A leucine on a helix of the bacterial FAD assembly factor SdhE offers a binder two holds: a greasy side chain to pack against and a backbone open to hydrogen bonds. The binder here is a nanobody. None of these designs has been made or assayed, so every structure and binding effect is a prediction.

Target sequence: MIADRCYPTFYKMISIILHLNEFIMEEYRKRLLYKANYRGTKEADILFGGFAREYLHTLSKKELNSFEKILDESDDLLLKLILSGDTIPYHLDRQFLKKIIDFANGQ

Starting nanobody: QVQLVESGGGLVQAGGSLRLSCAASGFTGEILMMHWYRQAPGKEREWVAAISVSDGRTHYADSVKGRFTISRDNAKNTVYLQMNSLKPEDTAVYYCNVFLQRSRNRFGRYWGQGTQVTVSS

A model of the two together, with the target as the first chain:
């Protein structure tokens, strides 16, 4: 009883942790939006920037991680994978990459 | 309606040359990249070459490097494929494809109906 008056309740600490996690995730989304918009080639800037502006806010944590791995690849590789249909490297999420391919096809 | 019209196909003897053309029309927005694909009888369609509209950078499949050249007329929305040192293995229907930005966040890929290239031995 006396200890409760001097300390945050369990629920107050959970609320603080949840707000911090929301802040961290929002900063992560902002960083990915920046990486998508600043690729270094006009075609890649336009495609990945467009995808991020349209879908980034709806992506799950797993999908954000998949998107980050894709954004870490070179523009030449990514445009070739998305537009020419080359073999997808093992470390890239094939299901997530299909979302970007569908976006590029107007779906 | 976006339309792509390929031309320049035909019959040629091995070692010969052909030049394919593809004119794009009926679209709104900006073409970002133009491509050539081909499909041989009984085989899957394969990518051949690409050109970036913004800077003219080109890319080729290994099977055609040094023999084929993709180019573009900036004023006409027309892409070309110069095919030299042709081989019987190059026999296929050649398809043009464009990657189009219709608006800020809207894209599409569009195909022509193809032009036949036949290389006799």
């Amino acid at each position: 009883m006396i200890a409760d008056r001097c300390y945050p309740t369990f629920y107050k600490m959970i609320s603080i942790i949840l707000h911090l996690n929301e802040f961290i995730m929002e900063e992560y989304r902002k960083r990915l939006l920046y990486k998508a918009n600043y690729r270094g080639t006009k075609e890649a800037d336009i495609l990945f920037g467009g995808f991020a502006r349209e879908y980034l806010h709806t992506l799950s944590k797993k999908e954000l991680n998949s998107f980050e791995k894709i954004l870490d690849e070179s523009d030449d590789l990514l445009l070739k994978l998305i537009l020419s249909g080359d073999t997808i490297p093992y470390h890239l999420d094939r299901q997530f990459l299909k979302k970007i391919i569908d976006f590029a096809n107007g779906q | 309606q976006v339309q792509l019209v390929e031309s320049g196909g035909g019959l040629v003897q091995a070692g010969g040359s052909l030049r394919l053309s593809c004119a794009a029309s009926g679209f709104t927005g900006e073409i970002l990249m133009m491509h050539w694909y081909r499909q041989a009888p009984g085989k899957e369609r394969e990518w051949v070459a690409a050109i970036s509209v913004s800077d003219g950078r080109t890319h080729y499949a290994d099977s055609v490097k040094g023999r084929f050249t993709i180019s573009r007329d900036n004023a006409k929305n027309t892409v070309y494929l110069q095919m030299n040192s042709l081989k019987p293995e190059d026999t296929a229907v050649y398809y043009c494809n464009v990657f189009l930005q219709r608006s800020r966040n809207r894209f599409g890929r569009y195909w022509g109906q193809g032009t036949q290239v036949t290389v006799s031995s």

Numbering runs sequentially along each chain, with no antibody scheme. That leucine is target L83, and the binder meets it with H35, Y37, F99 and R109. Nearby, the binder's CDR2 loop faces target K42, E43 and D76, while CDR3 spans target I46, L47, R53 and the chain's end. Each step applies swaps to the running best, initially the starting design.

## Step 1: positions 32 and 107

Q: Binder L32 rests on target I46, and binder F107 covers target I46, L47, F103 and A104. What does L32->S + F107->Y do?

A: It ranks far worse, with no reliable pose. Both swaps bring hydroxyls to a greasy surface, where shedding water may be costly.

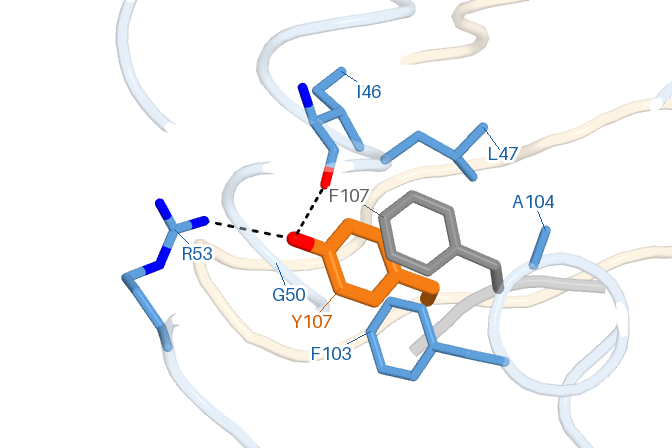
F107->Y near target I46, L47 and F103, with the old side chain gray, the new one orange and target residues blue. The close-ups each come from a single predicted structure, whose polar contacts are dashed; a bond that most other predictions lack is treated as absent in the text.

## Step 2: positions 54 and 107

Q: Binder S54 touches target K42 and hydrogen-bonds to target E43, while binder F107 lies on the greasy patch. How does S54->R + F107->W fare?

A: The pair is predicted to diminish binding sharply, and placement becomes uncertain. Either larger side chain could crowd the interface.

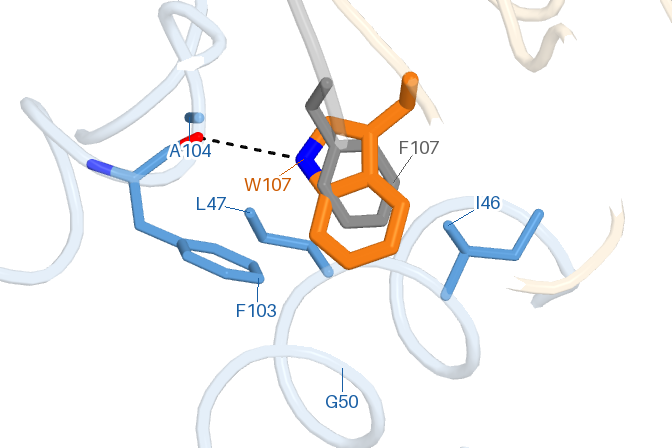
F107->W beside target I46, L47, F103 and A104.

## Step 3: position 109

Q: Binder R109 hydrogen-bonds to the target's L83 backbone and leans on target L83 and N105. What follows from R109->T?

A: This swap alone ranks far worse and leaves no dependable pose. Threonine is probably too short to replace arginine's reach.

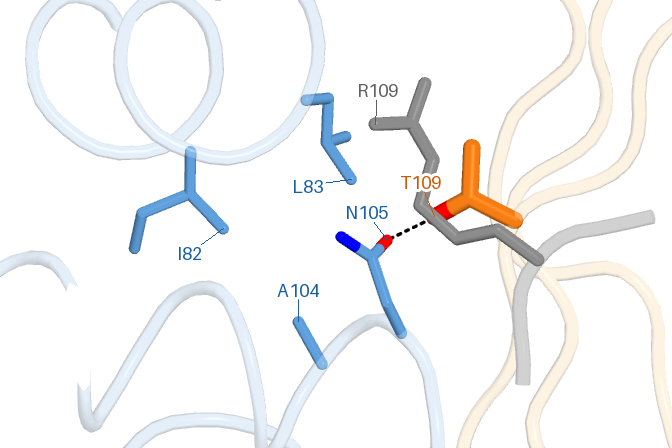
R109->T with target I82, L83, A104 and N105.

## Step 4: positions 52 and 107

Q: Binder S52 grazes target E43. Binder F107, besides its packing, shares a backbone hydrogen bond with target G106. What about S52->A + F107->V?

A: The pair is predicted to boost binding greatly and becomes the running best. Binder A52 still grazes target E43, and V107 keeps only target F103 and A104. Binder G108 loses its backbone bond to target A104, but R109 now packs there, and binder R104 gains a backbone bond to target R53. A smaller side chain may let CDR3 settle better, though neither swap is tested alone.

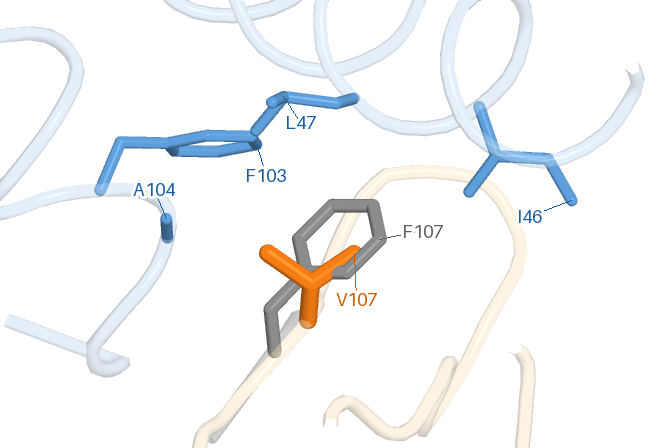
F107->V among target I46, L47, F103 and A104.

## Step 5: position 109

Q: Binder R109 now touches target A104 as well as L83 and N105. How does R109->T do in this setting?

A: It ranks worse. Binder T109 hydrogen-bonds to target N105 but gives up target L83 and A104, suggesting that a short polar side chain cannot cover the same ground.

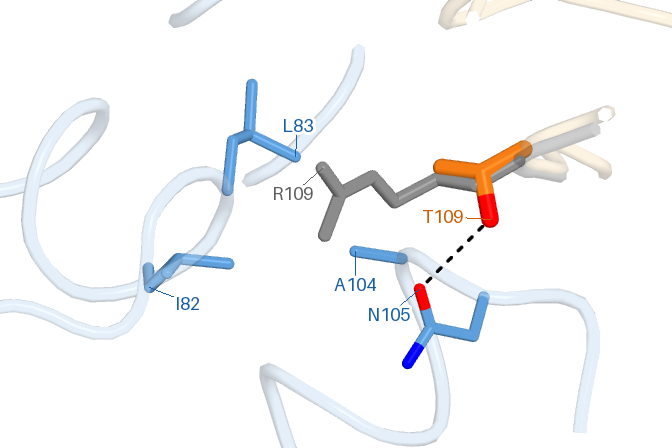
R109->T near target L83, A104 and N105.

## Step 6: positions 54 and 99

Q: Binder S54 meets target K42 and E43, and binder F99 nestles against target L47, L83 and A104. Where does S54->I + F99->N land?

A: It ranks far worse, without a settled pose. Isoleucine removes a hydrogen-bonding hydroxyl, and asparagine puts a polar amide among hydrocarbons. Either could be responsible.

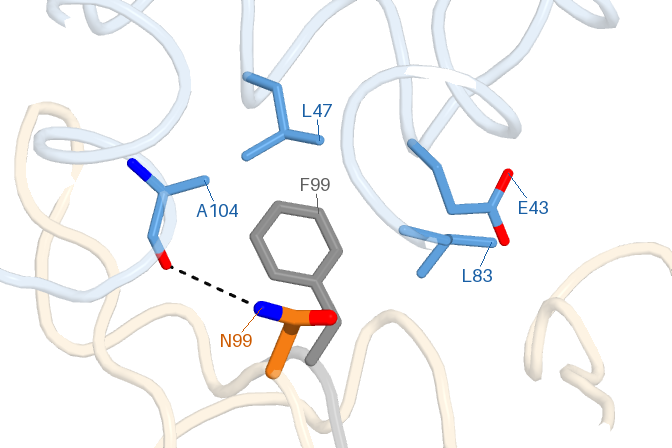
F99->N facing target L47, L83 and A104.

## Step 7: positions 57 and 99

Q: Binder R57 forms salt bridges with target E43 and D76, while binder F99 sits by the target's leucines. What comes of R57->I + F99->G?

A: Predicted binding is greatly diminished, and no clear pose emerges. Losing the charge pairing and leaving a hollow where the ring sat are both plausible causes.

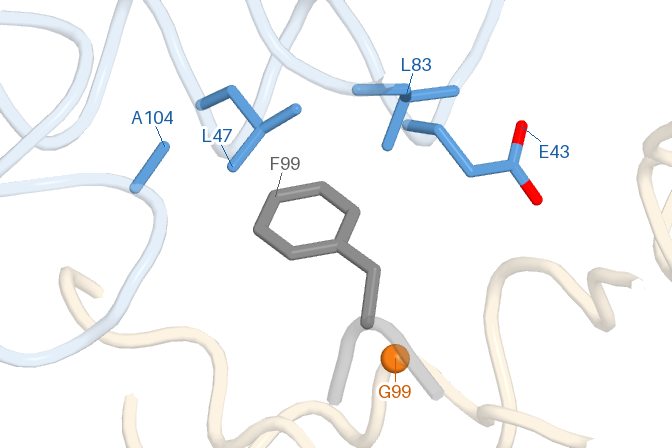
F99->G with target E43, L47, L83 and A104.

## Step 8: positions 99 and 101

Q: Binder F99 contacts target L47, L83 and A104, and binder Q101 lies on target I46. How does F99->W + Q101->V compare?

A: It ranks worse. Binder W99 keeps target L47 and L83 and trades A104 for L79 and I82, while V101 hardly reaches target I46. Binder D62 gains a salt bridge to target K80, but R109 lets go of target L83 and V107 of target F103. The bigger ring may displace its neighbours, although valine could share the blame.

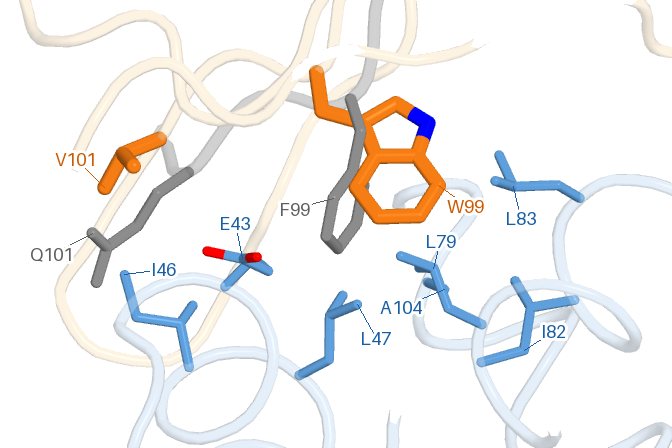
F99->W + Q101->V around target I46, L47, L79, I82 and L83.

## Step 9: positions 101 and 109

Q: Binder Q101 touches target I46, and binder R109 holds the target's L83 backbone. What is the effect of Q101->Y + R109->A?

A: The variant ranks far worse and cannot be placed reliably. Alanine cannot make arginine's side-chain hydrogen bond, which may be enough to explain this, leaving tyrosine's role unknown.

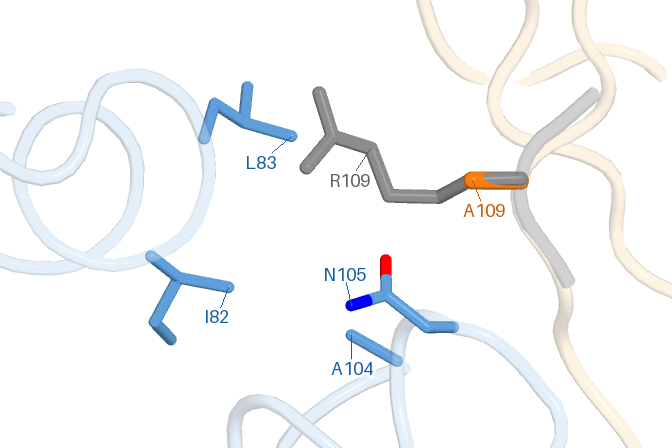
R109->A next to target L83, A104 and N105.

## Step 10: positions 99 and 105

Q: Binder F99 packs by target L47 and L83, and binder N105 hydrogen-bonds to target R53. What happens with F99->Y + N105->Y?

A: A steep drop in binding is predicted, with the pose in doubt. One tyrosine may bury a hydroxyl among leucines, and the other may be too bulky for asparagine's place.

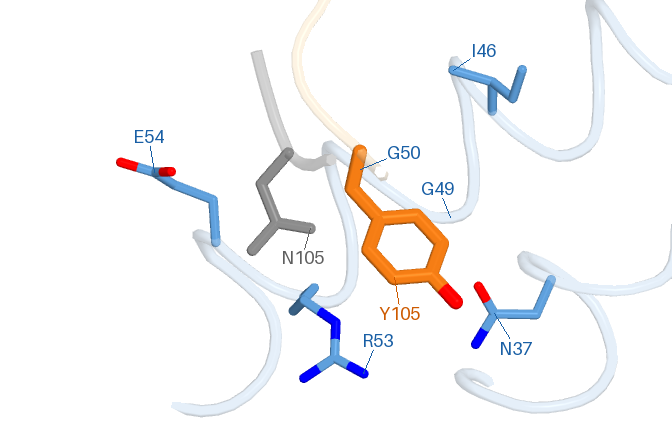
N105->Y near target G50, R53 and E54.

## Step 11: position 106

Q: Binder R106, in CDR3, has no lasting contact with the target. What does R106->W bring?

A: It is predicted to boost binding and joins the running best. Binder W106 packs against target E54, Y55 and F103 and hydrogen-bonds to E54, which binder N105 now also engages. Tryptophan likely suits this mixed surface by offering a broad ring and a hydrogen-bond donor together.

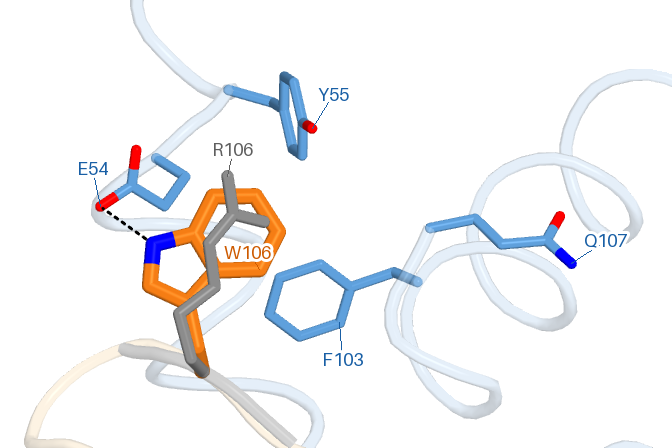
R106->W with target E54, Y55, F103 and Q107.

## Step 12: positions 57 and 99

Q: Binder R57 pairs with target D76, and binder F99 rests on target L47, L83 and A104. How does R57->Y + F99->Y turn out?

A: It ranks far worse, lacking a trustworthy pose. Tyrosine cannot form the salt bridge, and the hydroxyl at 99 is again a suspect, though never tested alone.

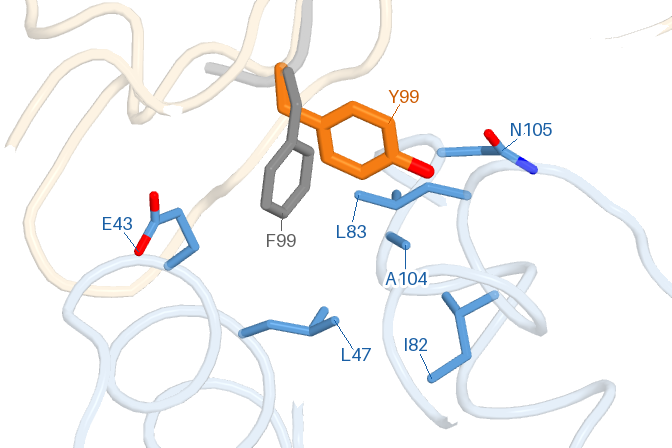
F99->Y, overlaid on the earlier design's pose, near target L47, L83 and A104.

## Step 13: positions 59 and 104

Q: Binder H59 brushes target D76. Binder R104 packs against target R53, like charge beside like, and bonds to it through the backbone. What of H59->P + R104->S?

A: The pair is predicted to diminish binding heavily, and the pose is unresolved. Any relief from repulsion may be outweighed by lost packing, or proline may distort CDR2.

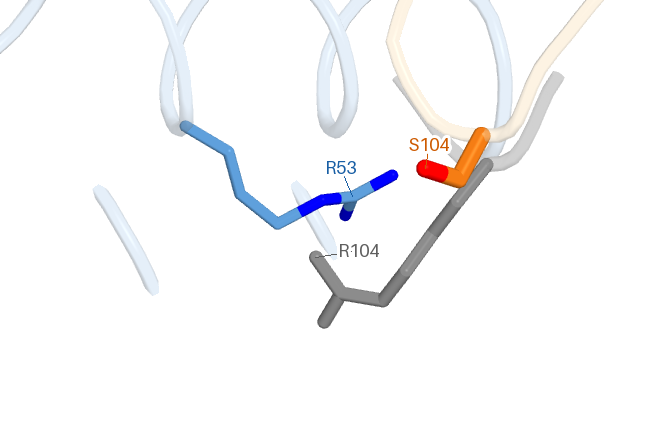
R104->S, overlaid on the earlier design's pose, beside target R53.

## Step 14: positions 55 and 100

Q: Binder D55 sits near the similarly charged target E43, and binder L100 makes no steady target contact. What does D55->S + L100->Y change?

A: It ranks better, and both swaps carry forward. Neither new residue holds the target steadily. Binder E30 now packs on target K42, while binder S54 loses its hydrogen bond to target E43. Removing repulsion is a plausible reason, but the contacts cannot settle which swap helps.

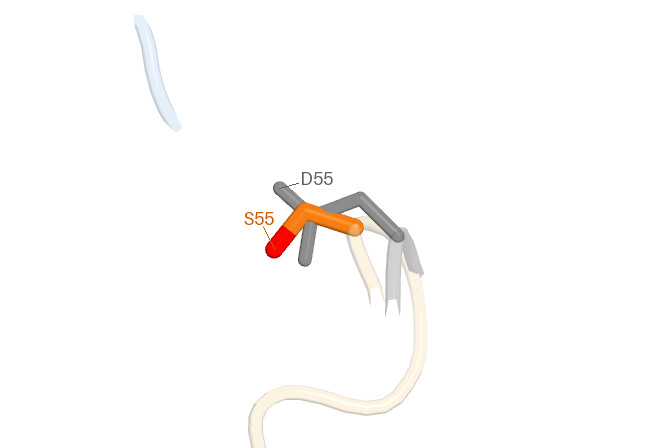
D55->S, with no target residue near enough to draw.

## Step 15: position 105

Q: Binder N105 packs against and hydrogen-bonds to target R53 and E54. How does N105->F perform?

A: It ranks far worse, with no convincing pose. Phenylalanine adds bulk and has no side-chain hydrogen bonds to offer. Taken with the earlier tyrosine, this suggests a place for something small and polar.

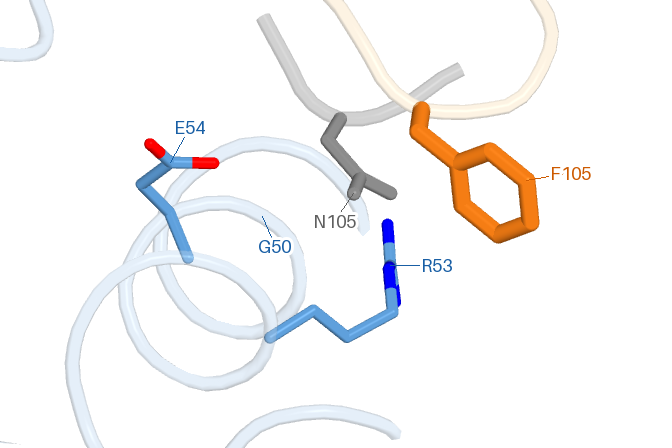
N105->F against target G50, R53 and E54.

## Step 16: positions 108 and 109

Q: Binder G108 skims target A104 and G106, and binder R109 spans target L83, A104 and N105. What results from G108->N + R109->A?

A: Modelled binding is much diminished, and docking is uncertain. Arginine's loss is again a likely cause, and the loop may also need glycine's flexibility.

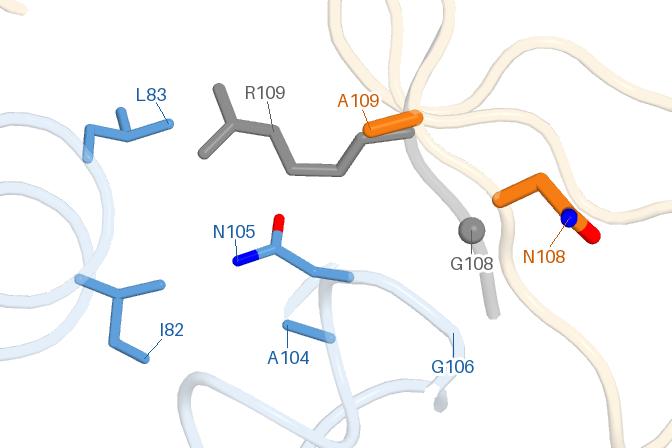
G108->N + R109->A near target L83, A104, N105 and G106.

## Step 17: positions 52 and 54

Q: Binder A52 just reaches target E43, and binder S54 lies against target K42. How about A52->S + S54->K?

A: This ranks far worse and yields no firm pose. The starting design docks with serine at 52, so suspicion leans toward the long lysine beside the target's own, though the swaps are not separated.

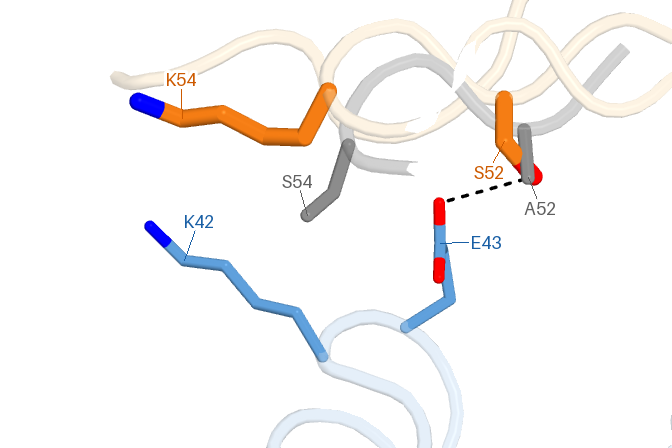
A52->S + S54->K by target K42 and E43.

## Step 18: position 99

Q: Binder F99 still packs on target L47, L83 and A104. What does F99->M do?

A: It ranks about level, so the running best keeps phenylalanine. Binder M99 retains only target A104, and binder Y37 loses its bond to the target's L83 backbone. Meanwhile, binder W47 gains packing on target L83, A52 on target E43 and S55 on target T41. A flexible, greasy side chain may allow shifts that offset the losses.

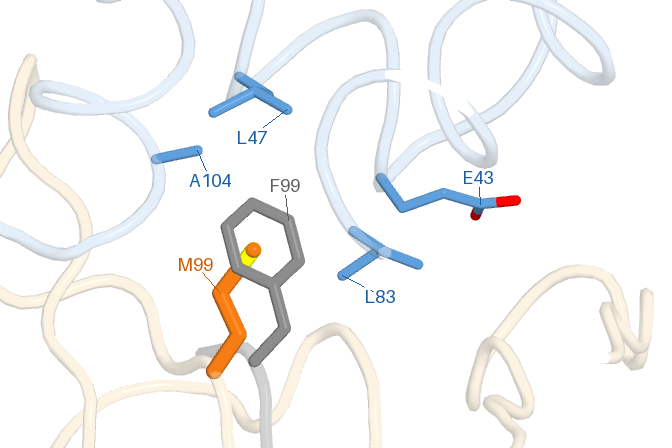
F99->M amid target E43, L47, L83 and A104.

## Step 19: positions 101 and 109

Q: Binder Q101 leans on target I46, and binder R109 bonds to the target's L83 backbone. Where does Q101->Y + R109->K rank?

A: It ranks far worse, with no assured pose. Lysine keeps the charge but lacks arginine's flat, hydrogen-bonding tip, which may matter. Tyrosine, present in step 9 too, could equally be at fault.

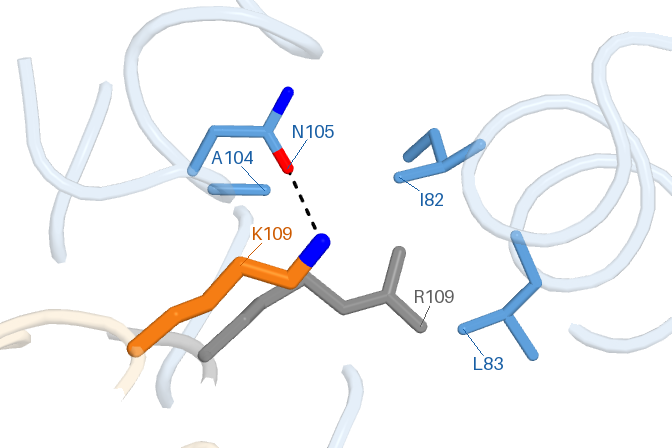
R109->K alongside target I82, L83, A104 and N105.

## What the target wants

The overall best comes from step 14 and carries S52->A + D55->S + L100->Y + R106->W + F107->V. It ranks far better than the start, and its interface is confidently predicted.

Final nanobody: QVQLVESGGGLVQAGGSLRLSCAASGFTGEILMMHWYRQAPGKEREWVAAIAVSSGRTHYADSVKGRFTISRDNAKNTVYLQMNSLKPEDTAVYYCNVFYQRSRNWVGRYWGQGTQVTVSS

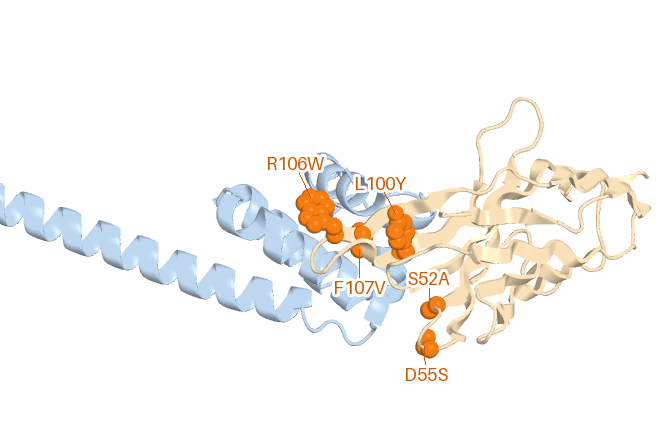
The final complex, with the target pale blue, the binder pale orange and side chains changed from the start as orange spheres.

The predictions favor a firm hold on target L83, with binder H35 and F99 packing against it and Y37 and R109 bonding to its backbone. Arginine is preferred at 109, and position 99 seems to suit a medium-sized nonpolar side chain, phenylalanine or methionine.

Along CDR3, they favor small, polar N105 against target R53 and E54, and tryptophan at 106 against target E54, Y55 and F103. Compact V107, introduced together with A52, covers target F103 and A104.

Elsewhere, the favored design keeps binder L32 and Q101 on target I46, small S54 by target K42, and R57 paired with target D76, with neutral serine at 55. Support for these choices comes from paired swaps and is less certain.

The predictions argue most directly against threonine at binder position 109 and phenylalanine at 105. More tentatively, they discourage polar groups or an empty space at 99, bulk at 54, and rings larger than phenylalanine's at 107.